Engineer: How does a binder grip a helix whose hydrophobic side chains sit among long, charged lysines? That is the problem posed by this site on a DUF4142 domain-containing protein from Methylophilus.

The target, possibly one domain of the protein: MYSIKRLVLGSAVLGLLCMSLNVNARDVTSSDKRFLKNAAESGNYEVEGSQLALKKSKDADILKFAKMMTEDHTQAAAKVKDLAAKRNVELSKEPSLIQQAKLKYLETKEGTKFDKSYAAGVGVAAHEQTIKLFEDAAEDATDPEIKKFAADTLPVLKKHLEEAKRIDAKVNKDD

The starting minibinder, 78 residues long: ESYEDVEAEINSGKEETPEEQLDFFKLLLGVVQKEKKRTQEELAKDDVVDREYLERKLKKLIMLENILKALISRLENQ

Predicted structure:
């Protein structure tokens, strides 16, 4: 009985050794690099959106939340910048193109329309996307400092999301 | 990124009347077209740094531009 399993096992052992020797940090580095770039963009979006809220909102809950967002995401951005600098990764100083357009659109709104759009967009939707980004890195990042940073930051992001959902429910209910 | 992933990101948020969507899509299209032009200008330089990255960026910008044009056209035909 011809066993392809036995022949493949011999080749697979040599292939696995070759693949282990040929697995290079570039592919892993590319994924970790992409995380740092995406984290920087998302942090820039949260800070810029929250600074806009500090200028435009009169809602006490939104003002308190926007201050927390500015402080916490500025602190996280400093860590992302340090991680990137140690790895020669260039970071954007701006949100993504879609996020820039969302900020411009948010800026056109006033009063309760501003508050609703800020809470739903910058508050809830952006944190849901950022939590997914950080969950993936906490599980799959190969750089141990990046992996630890993602894991350590998740509780803060989840706290932010819980507060954002409370504010979003409030501002939509008061409509 | 797939077309569906891009469309989902564009449409995230609660406030989406057809008029609000159209206003946002036109705003975003303007941002995308400006960045496309900037990227094309960088690629036209003799001393381009990281040409492969800029070419991938340009391809993504063209895809996003086409998606937005289609979305705008769909809403304007309602």
């Amino acid at each position: 009985m011809y066993s392809i399993k036995r022949l493949v096992l011999g080749s697979a052992v040599l292939g696995l050794l070759c693949m282990s020797l040929n697995v290079n940090a570039r592919d892993v580095t590319s994924s970790d690099k992409r995380f740092l770039k995406n984290a920087a963009e998302s942090g820039n979006y949260e800070v810029e959106g929250s600074q806009l809220a500090l200028k435009k909102s009169k809602d006490a809950d939104i003002l308190k939340f926007a201050k927390m967002m500015t402080e916490d995401h500025t602190q996280a951005a400093a860590k992302v910048k340090d991680l990137a600098a140690k790895r020669n990764v260039e970071l954007s100083k701006e949100p993504s193109l879609i996020q820039q357009a969302k900020l411009k659109y948010l800026e056109t709104k006033e009063g309760t329309k501003f508050d609703k759009s800020y809470a739903a967009g910058v508050g809830v939707a952006a944190h849901e996307q950022t939590i997914k980004l950080f969950e993936d890195a906490a599980e799959d990042a190969t750089d141990p400092e990046i992996k630890k940073f993602a894991a350590d930051t998740l509780p803060v992001l989840k706290k932010h999301l819980e507060e954002a959902k409370r504010i979003d429910a409030k501002v939509n209910k008061d409509d | 990124e797939s077309y569906e992933d891009v469309e989902a990101e564009i449409n995230s948020g609660k406030e989406e009347t057809p008029e609000e969507q159209l206003d946002f899509f036109k705003l975003l299209l303007g941002v995308v077209q400006k960045e496309k032009k900037r990227t094309q200008e960088e690629l036209a330089k003799d001393d381009v740094v990281d040409r492969e990255y800029l070419e991938r960026k340009l391809k993504k910008l063209i895809m996003l531009e086409n998606i937005l044009k289609a979305l705008i056209s769909r809403l304007e035909n309602q």

Analyst: The binder's second helix lays F24, L27, L28, V31 and E35 along the target's L97, I98, A101, K102, K104 and Y105. All mutations are in the binder, and every residue we name above 78 is the target's. Structures and binding changes alike come from computation, not laboratory measurement.

Engineer: Does binding survive L to H at position 28 intact?

Analyst: No, it is predicted to weaken sharply. Leucine rests against I98 and A101, whereas the histidine variant has no reliable pose. A polar ring probably suits this greasy patch poorly.

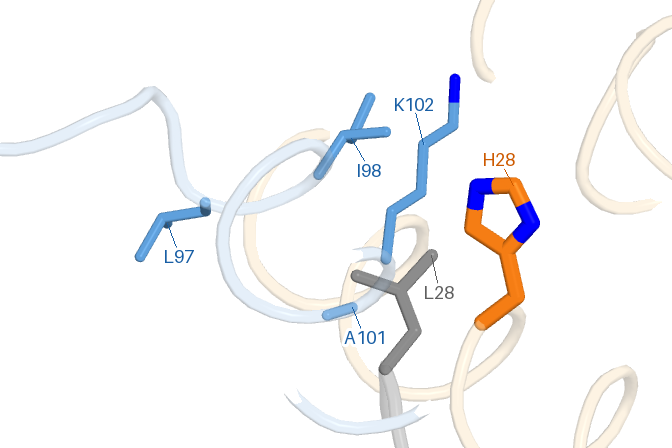
L to H at position 28, with the old side chain gray, the new one orange, and target L97, I98, A101 and K102 blue. The close-ups each come from a single predicted structure, whose polar contacts are dashed; the discussion ignores those that don't recur across predictions.

Engineer: Is binding gained or reduced with L to Y at position 28?

Analyst: Gained, by a large predicted margin. Tyrosine keeps I98 and A101 and also reaches L97, plausibly covering more hydrophobic surface. Elsewhere, E9 gains a salt bridge to K102 and V31 meets Q100. This becomes the best design so far, the base for further mutations.

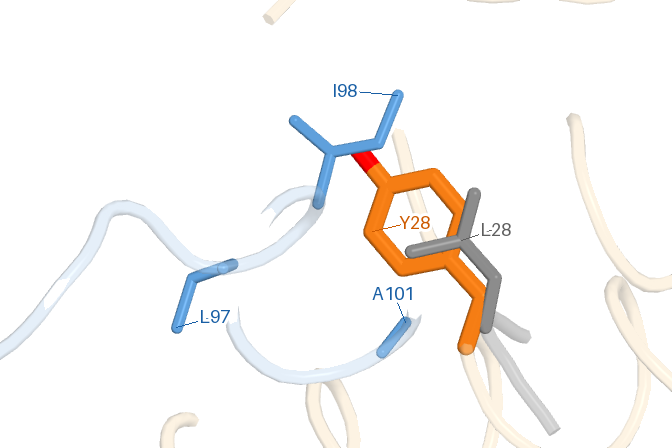
L to Y at position 28, beside target L97, I98 and A101.

Engineer: Does F to Y at position 24 reduce binding to the target?

Analyst: Yes, predicted binding falls steeply, so F24 stays. Both rings lie against A101, K102 and Y105, and R38 even gains a salt bridge to E94, so the contacts don't explain the loss. The added hydroxyl may be costly to bury.

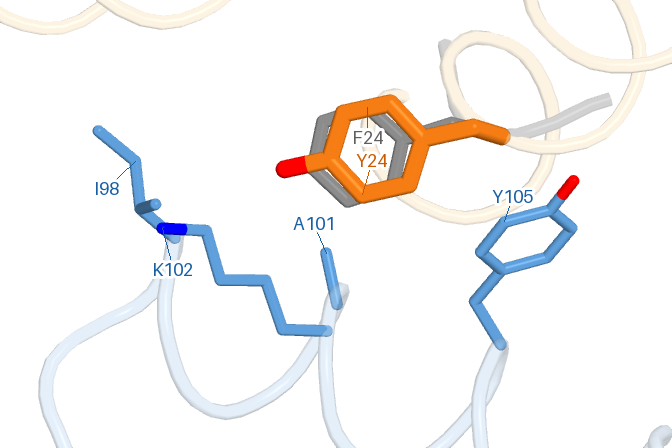
F to Y at position 24, beside target A101, K102 and Y105.

Engineer: What happens to binding in the variant with K to Y at position 14?

Analyst: It likely stays put. This loop lysine only grazes A120, and tyrosine finds no lasting partner. The bridge from E9 to K102 disappears at no evident cost. K14 is kept.

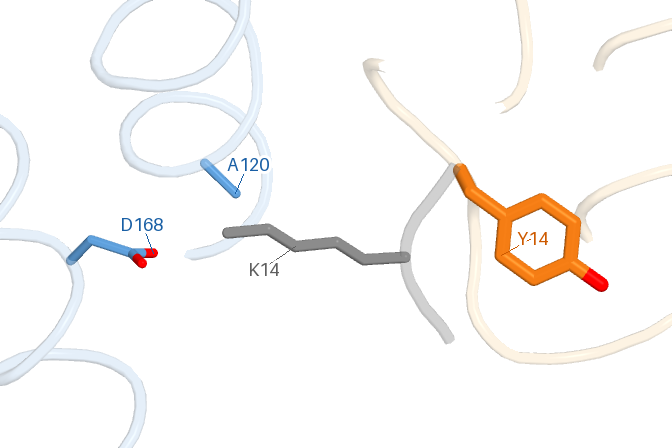
K to Y at position 14, with target A120 and D168.

Engineer: Is L to M at position 64, in the third helix, deleterious to binding?

Analyst: No, it is predicted to be advantageous. Leucine has no stable target contact, while methionine just brushes L97, perhaps because its unbranched chain reaches farther. E9 loses its contacts with I98 and K102, so the explanation is incomplete. M64 joins Y28 in the best design so far.

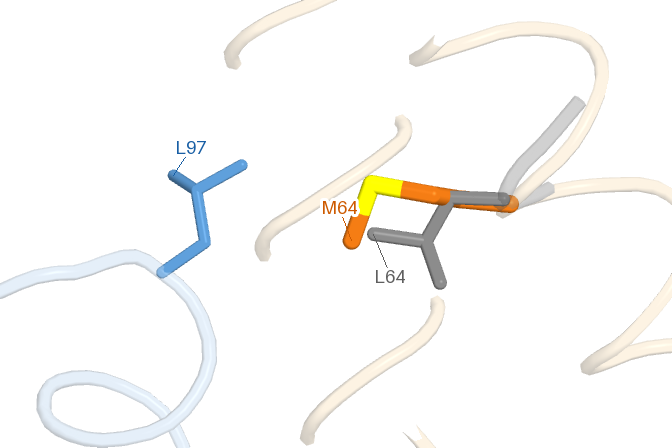
L to M at position 64, with target L97.

Engineer: Does binding survive E to D at position 20, in the second helix, intact?

Analyst: Yes, intact in the prediction. Glutamate skims Y105, while the shorter aspartate sits against it and forms a hydrogen bond. That bond may merely replace one to water. E20 stays.

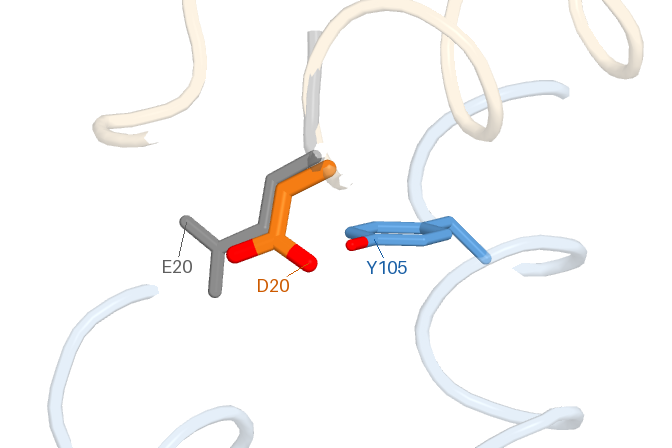
E to D at position 20, with target Y105.

Engineer: With M64 in place, is binding gained or reduced with F to Y at position 24?

Analyst: Reduced, the model says. The ring again keeps A101, K102 and Y105, leaving no lost contact to blame. This spot seems to prefer a ring without a polar tip, and F24 remains.

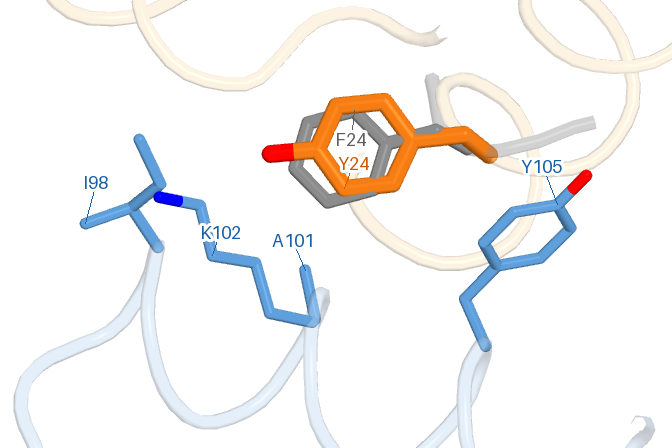
F to Y at position 24, near target I98, A101, K102 and Y105.

Engineer: Does L to F at position 27 reduce binding?

Analyst: Yes, it greatly reduces computed binding. Phenylalanine retains leucine's contacts with K104 and Y105 and adds T108. The bulkier, rigid ring may fit awkwardly, though the contacts alone don't show that. L27 stays.

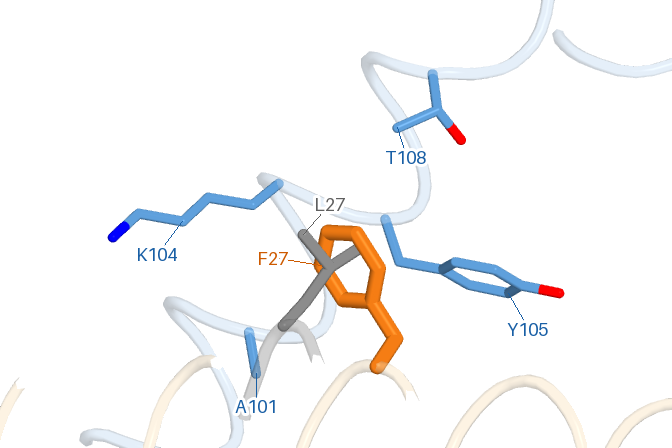
L to F at position 27, beside target K104, Y105 and T108.

Engineer: What happens to binding with Y to I at position 28?

Analyst: It likely drops a long way. Of tyrosine's partners, isoleucine keeps only A101, and the binder shifts. F24 leaves A101, and V31 leaves Q100 and K104. E9 meets I98, and hydrogen bonds form from S12 to K102 and from E20 to Y105, without compensating. The short, branched side chain probably cannot span the patch, so Y28 is retained.

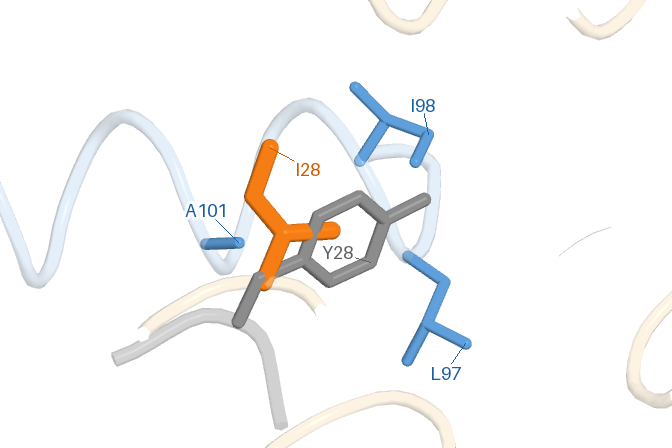
Y to I at position 28, with target L97, I98 and A101.

Engineer: Is going back from Y to L at position 28 deleterious?

Analyst: Yes, deleterious as modelled. Leucine holds I98 and A101 but gives up L97, and the returning salt bridge from E9 to K102 apparently cannot cover the loss.

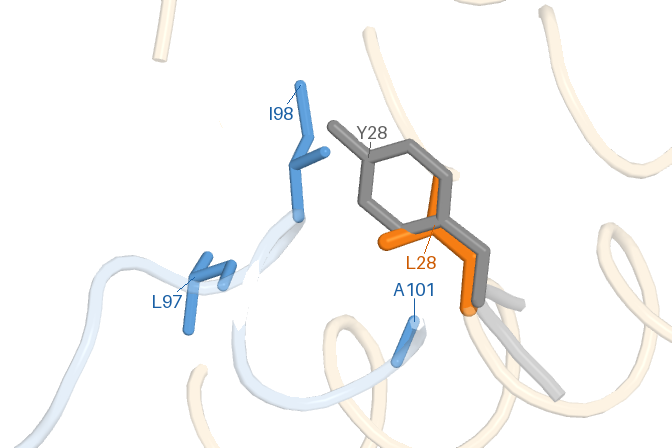
Y to L at position 28, with target L97, I98 and A101.

Engineer: Does binding survive Y to W at position 28 intact?

Analyst: No, it is expected to weaken. Tryptophan also touches I98 and A101 but misses L97, with E9 again bridging to K102. A large aromatic ring alone seems insufficient.

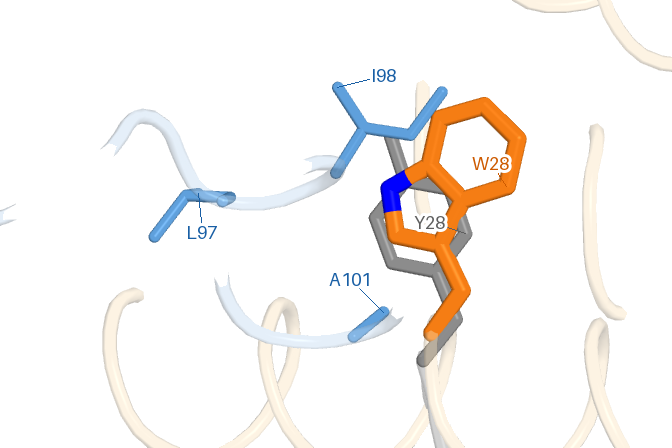
Y to W at position 28, with target L97, I98 and A101.

Engineer: Is binding gained or reduced with Y to H at position 28?

Analyst: Heavily reduced, in the prediction. Histidine contacts I98 and A101 without L97, and its polarity may explain why it fares worse than leucine or tryptophan. Y28 stays.

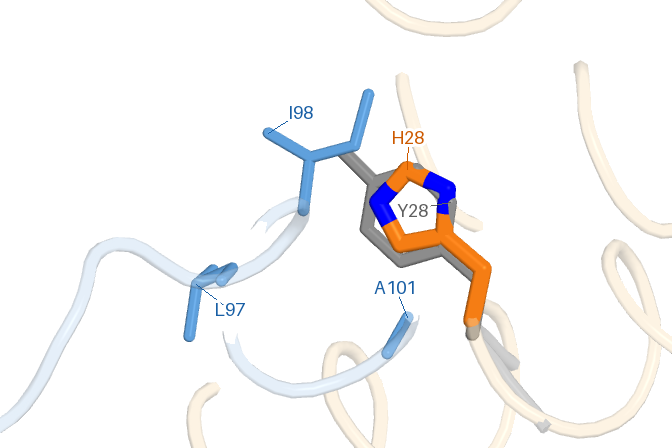
Y to H at position 28, with target L97, I98 and A101.

Engineer: Does E to P at position 15, in the loop before the second helix, reduce binding?

Analyst: No, it increases predicted binding. Glutamate has no consistent partner, whereas proline settles against Y105, although V31 loses a contact with A101. Proline rings pair well with aromatic faces, and this one may also stiffen the loop. The best design so far now carries P15, Y28 and M64.

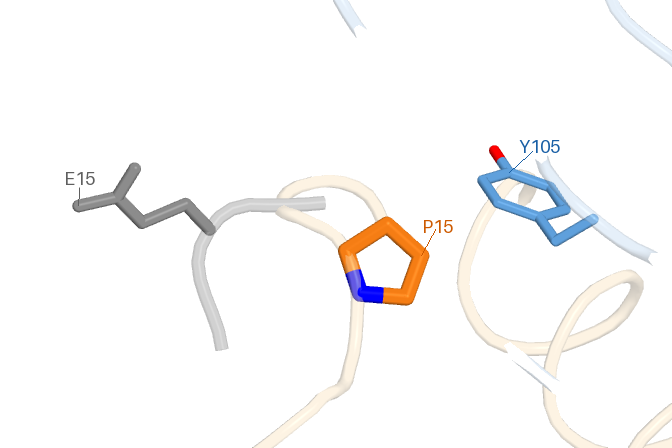
E to P at position 15, beside target Y105, with the old binder overlaid on the new pose.

Engineer: On that background, what happens to binding with Y to L at position 28?

Analyst: It likely falls sharply. Leucine again keeps I98 and A101 without L97, and M64, which now rests on L97, loses it too. E9 gains I98 and E35 moves away from the like-charged E94, but covering L97 appears to matter more. Y28 is kept.

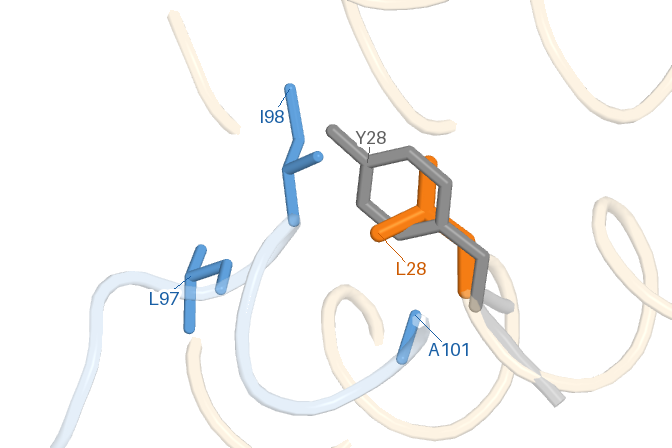
Y to L at position 28, near target L97, I98 and A101.

Engineer: Is E to D at position 20 deleterious with P15 present?

Analyst: No, it is predicted to be neutral. Aspartate trades glancing contacts with Y105 and K109 for firmer contact with Y105 alone, keeping the same charge. E20 remains.

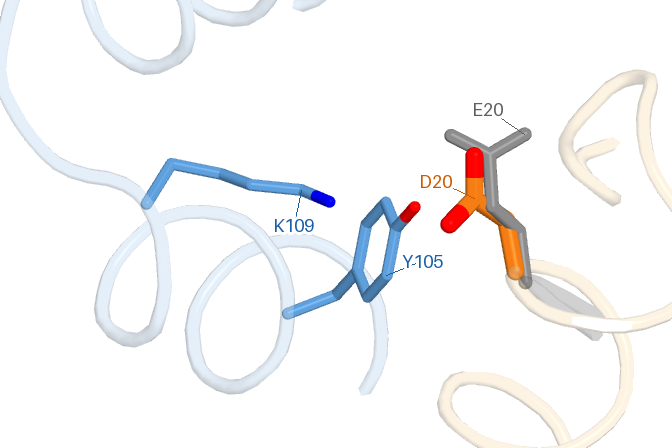
E to D at position 20, with target Y105 and K109.

Engineer: Does binding survive E to N at position 9, in the first helix, intact?

Analyst: No, modelled binding weakens greatly. Asparagine sits against I98, which glutamate only grazes, while S12 hydrogen bonds to K102 and V31 regains A101. However, M64 comes off L97. That loss, or removing a negative charge near the target's lysines, could be responsible. E9 stays.

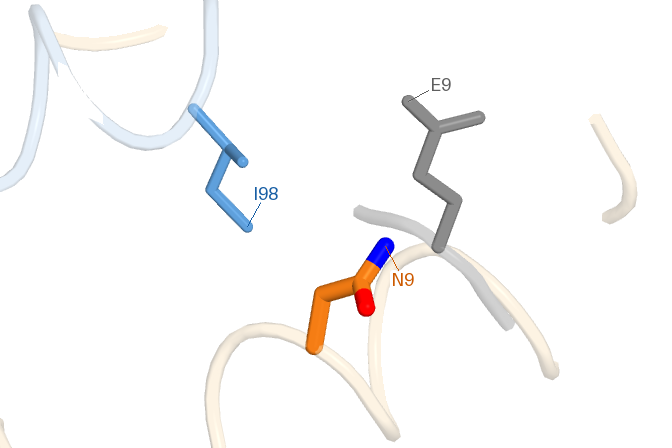
E to N at position 9, beside target I98, with the old binder overlaid on the new pose.

Engineer: Which design is best overall?

Analyst: The one combining L to Y at position 28, L to M at position 64 and E to P at position 15. It is predicted to bind far better than the start, with a confidently modelled interface.

Its sequence: ESYEDVEAEINSGKPETPEEQLDFFKLYLGVVQKEKKRTQEELAKDDVVDREYLERKLKKLIMMENILKALISRLENQ

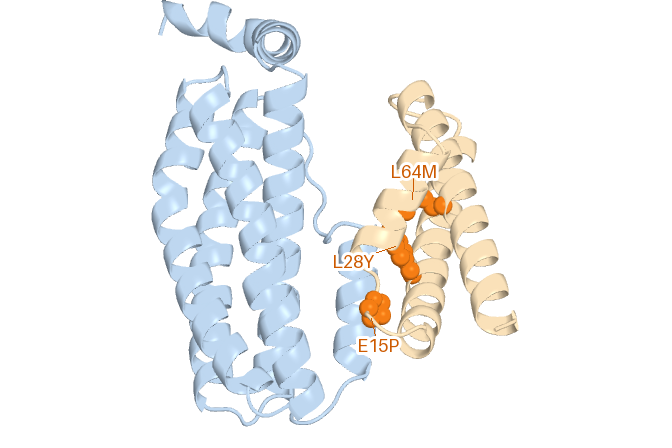
The final complex, with the target pale blue, the binder pale orange, and side chains that differ from the start as orange spheres.

Engineer: What does this target want from a binder?

Analyst: The predictions favor closely fitted hydrophobic cover along its helix. That means tyrosine at 28 spanning L97, I98 and A101, phenylalanine at 24 against A101, K102 and Y105, and leucine at 27 against K104 and Y105. At one end, proline at 15 meets Y105. At the other, V31, E35 and a flexible methionine at 64 gather around L97, while R38 pairs with E94.

They disfavor histidine, isoleucine, leucine or tryptophan at 28, a ring hydroxyl at 24, phenylalanine at 27 and asparagine in place of glutamate at 9. Tyrosine at 14 and aspartate at 20 make little difference. Extra contacts alone are a poor guide, while losing contact with L97 repeatedly accompanies weaker predicted binding.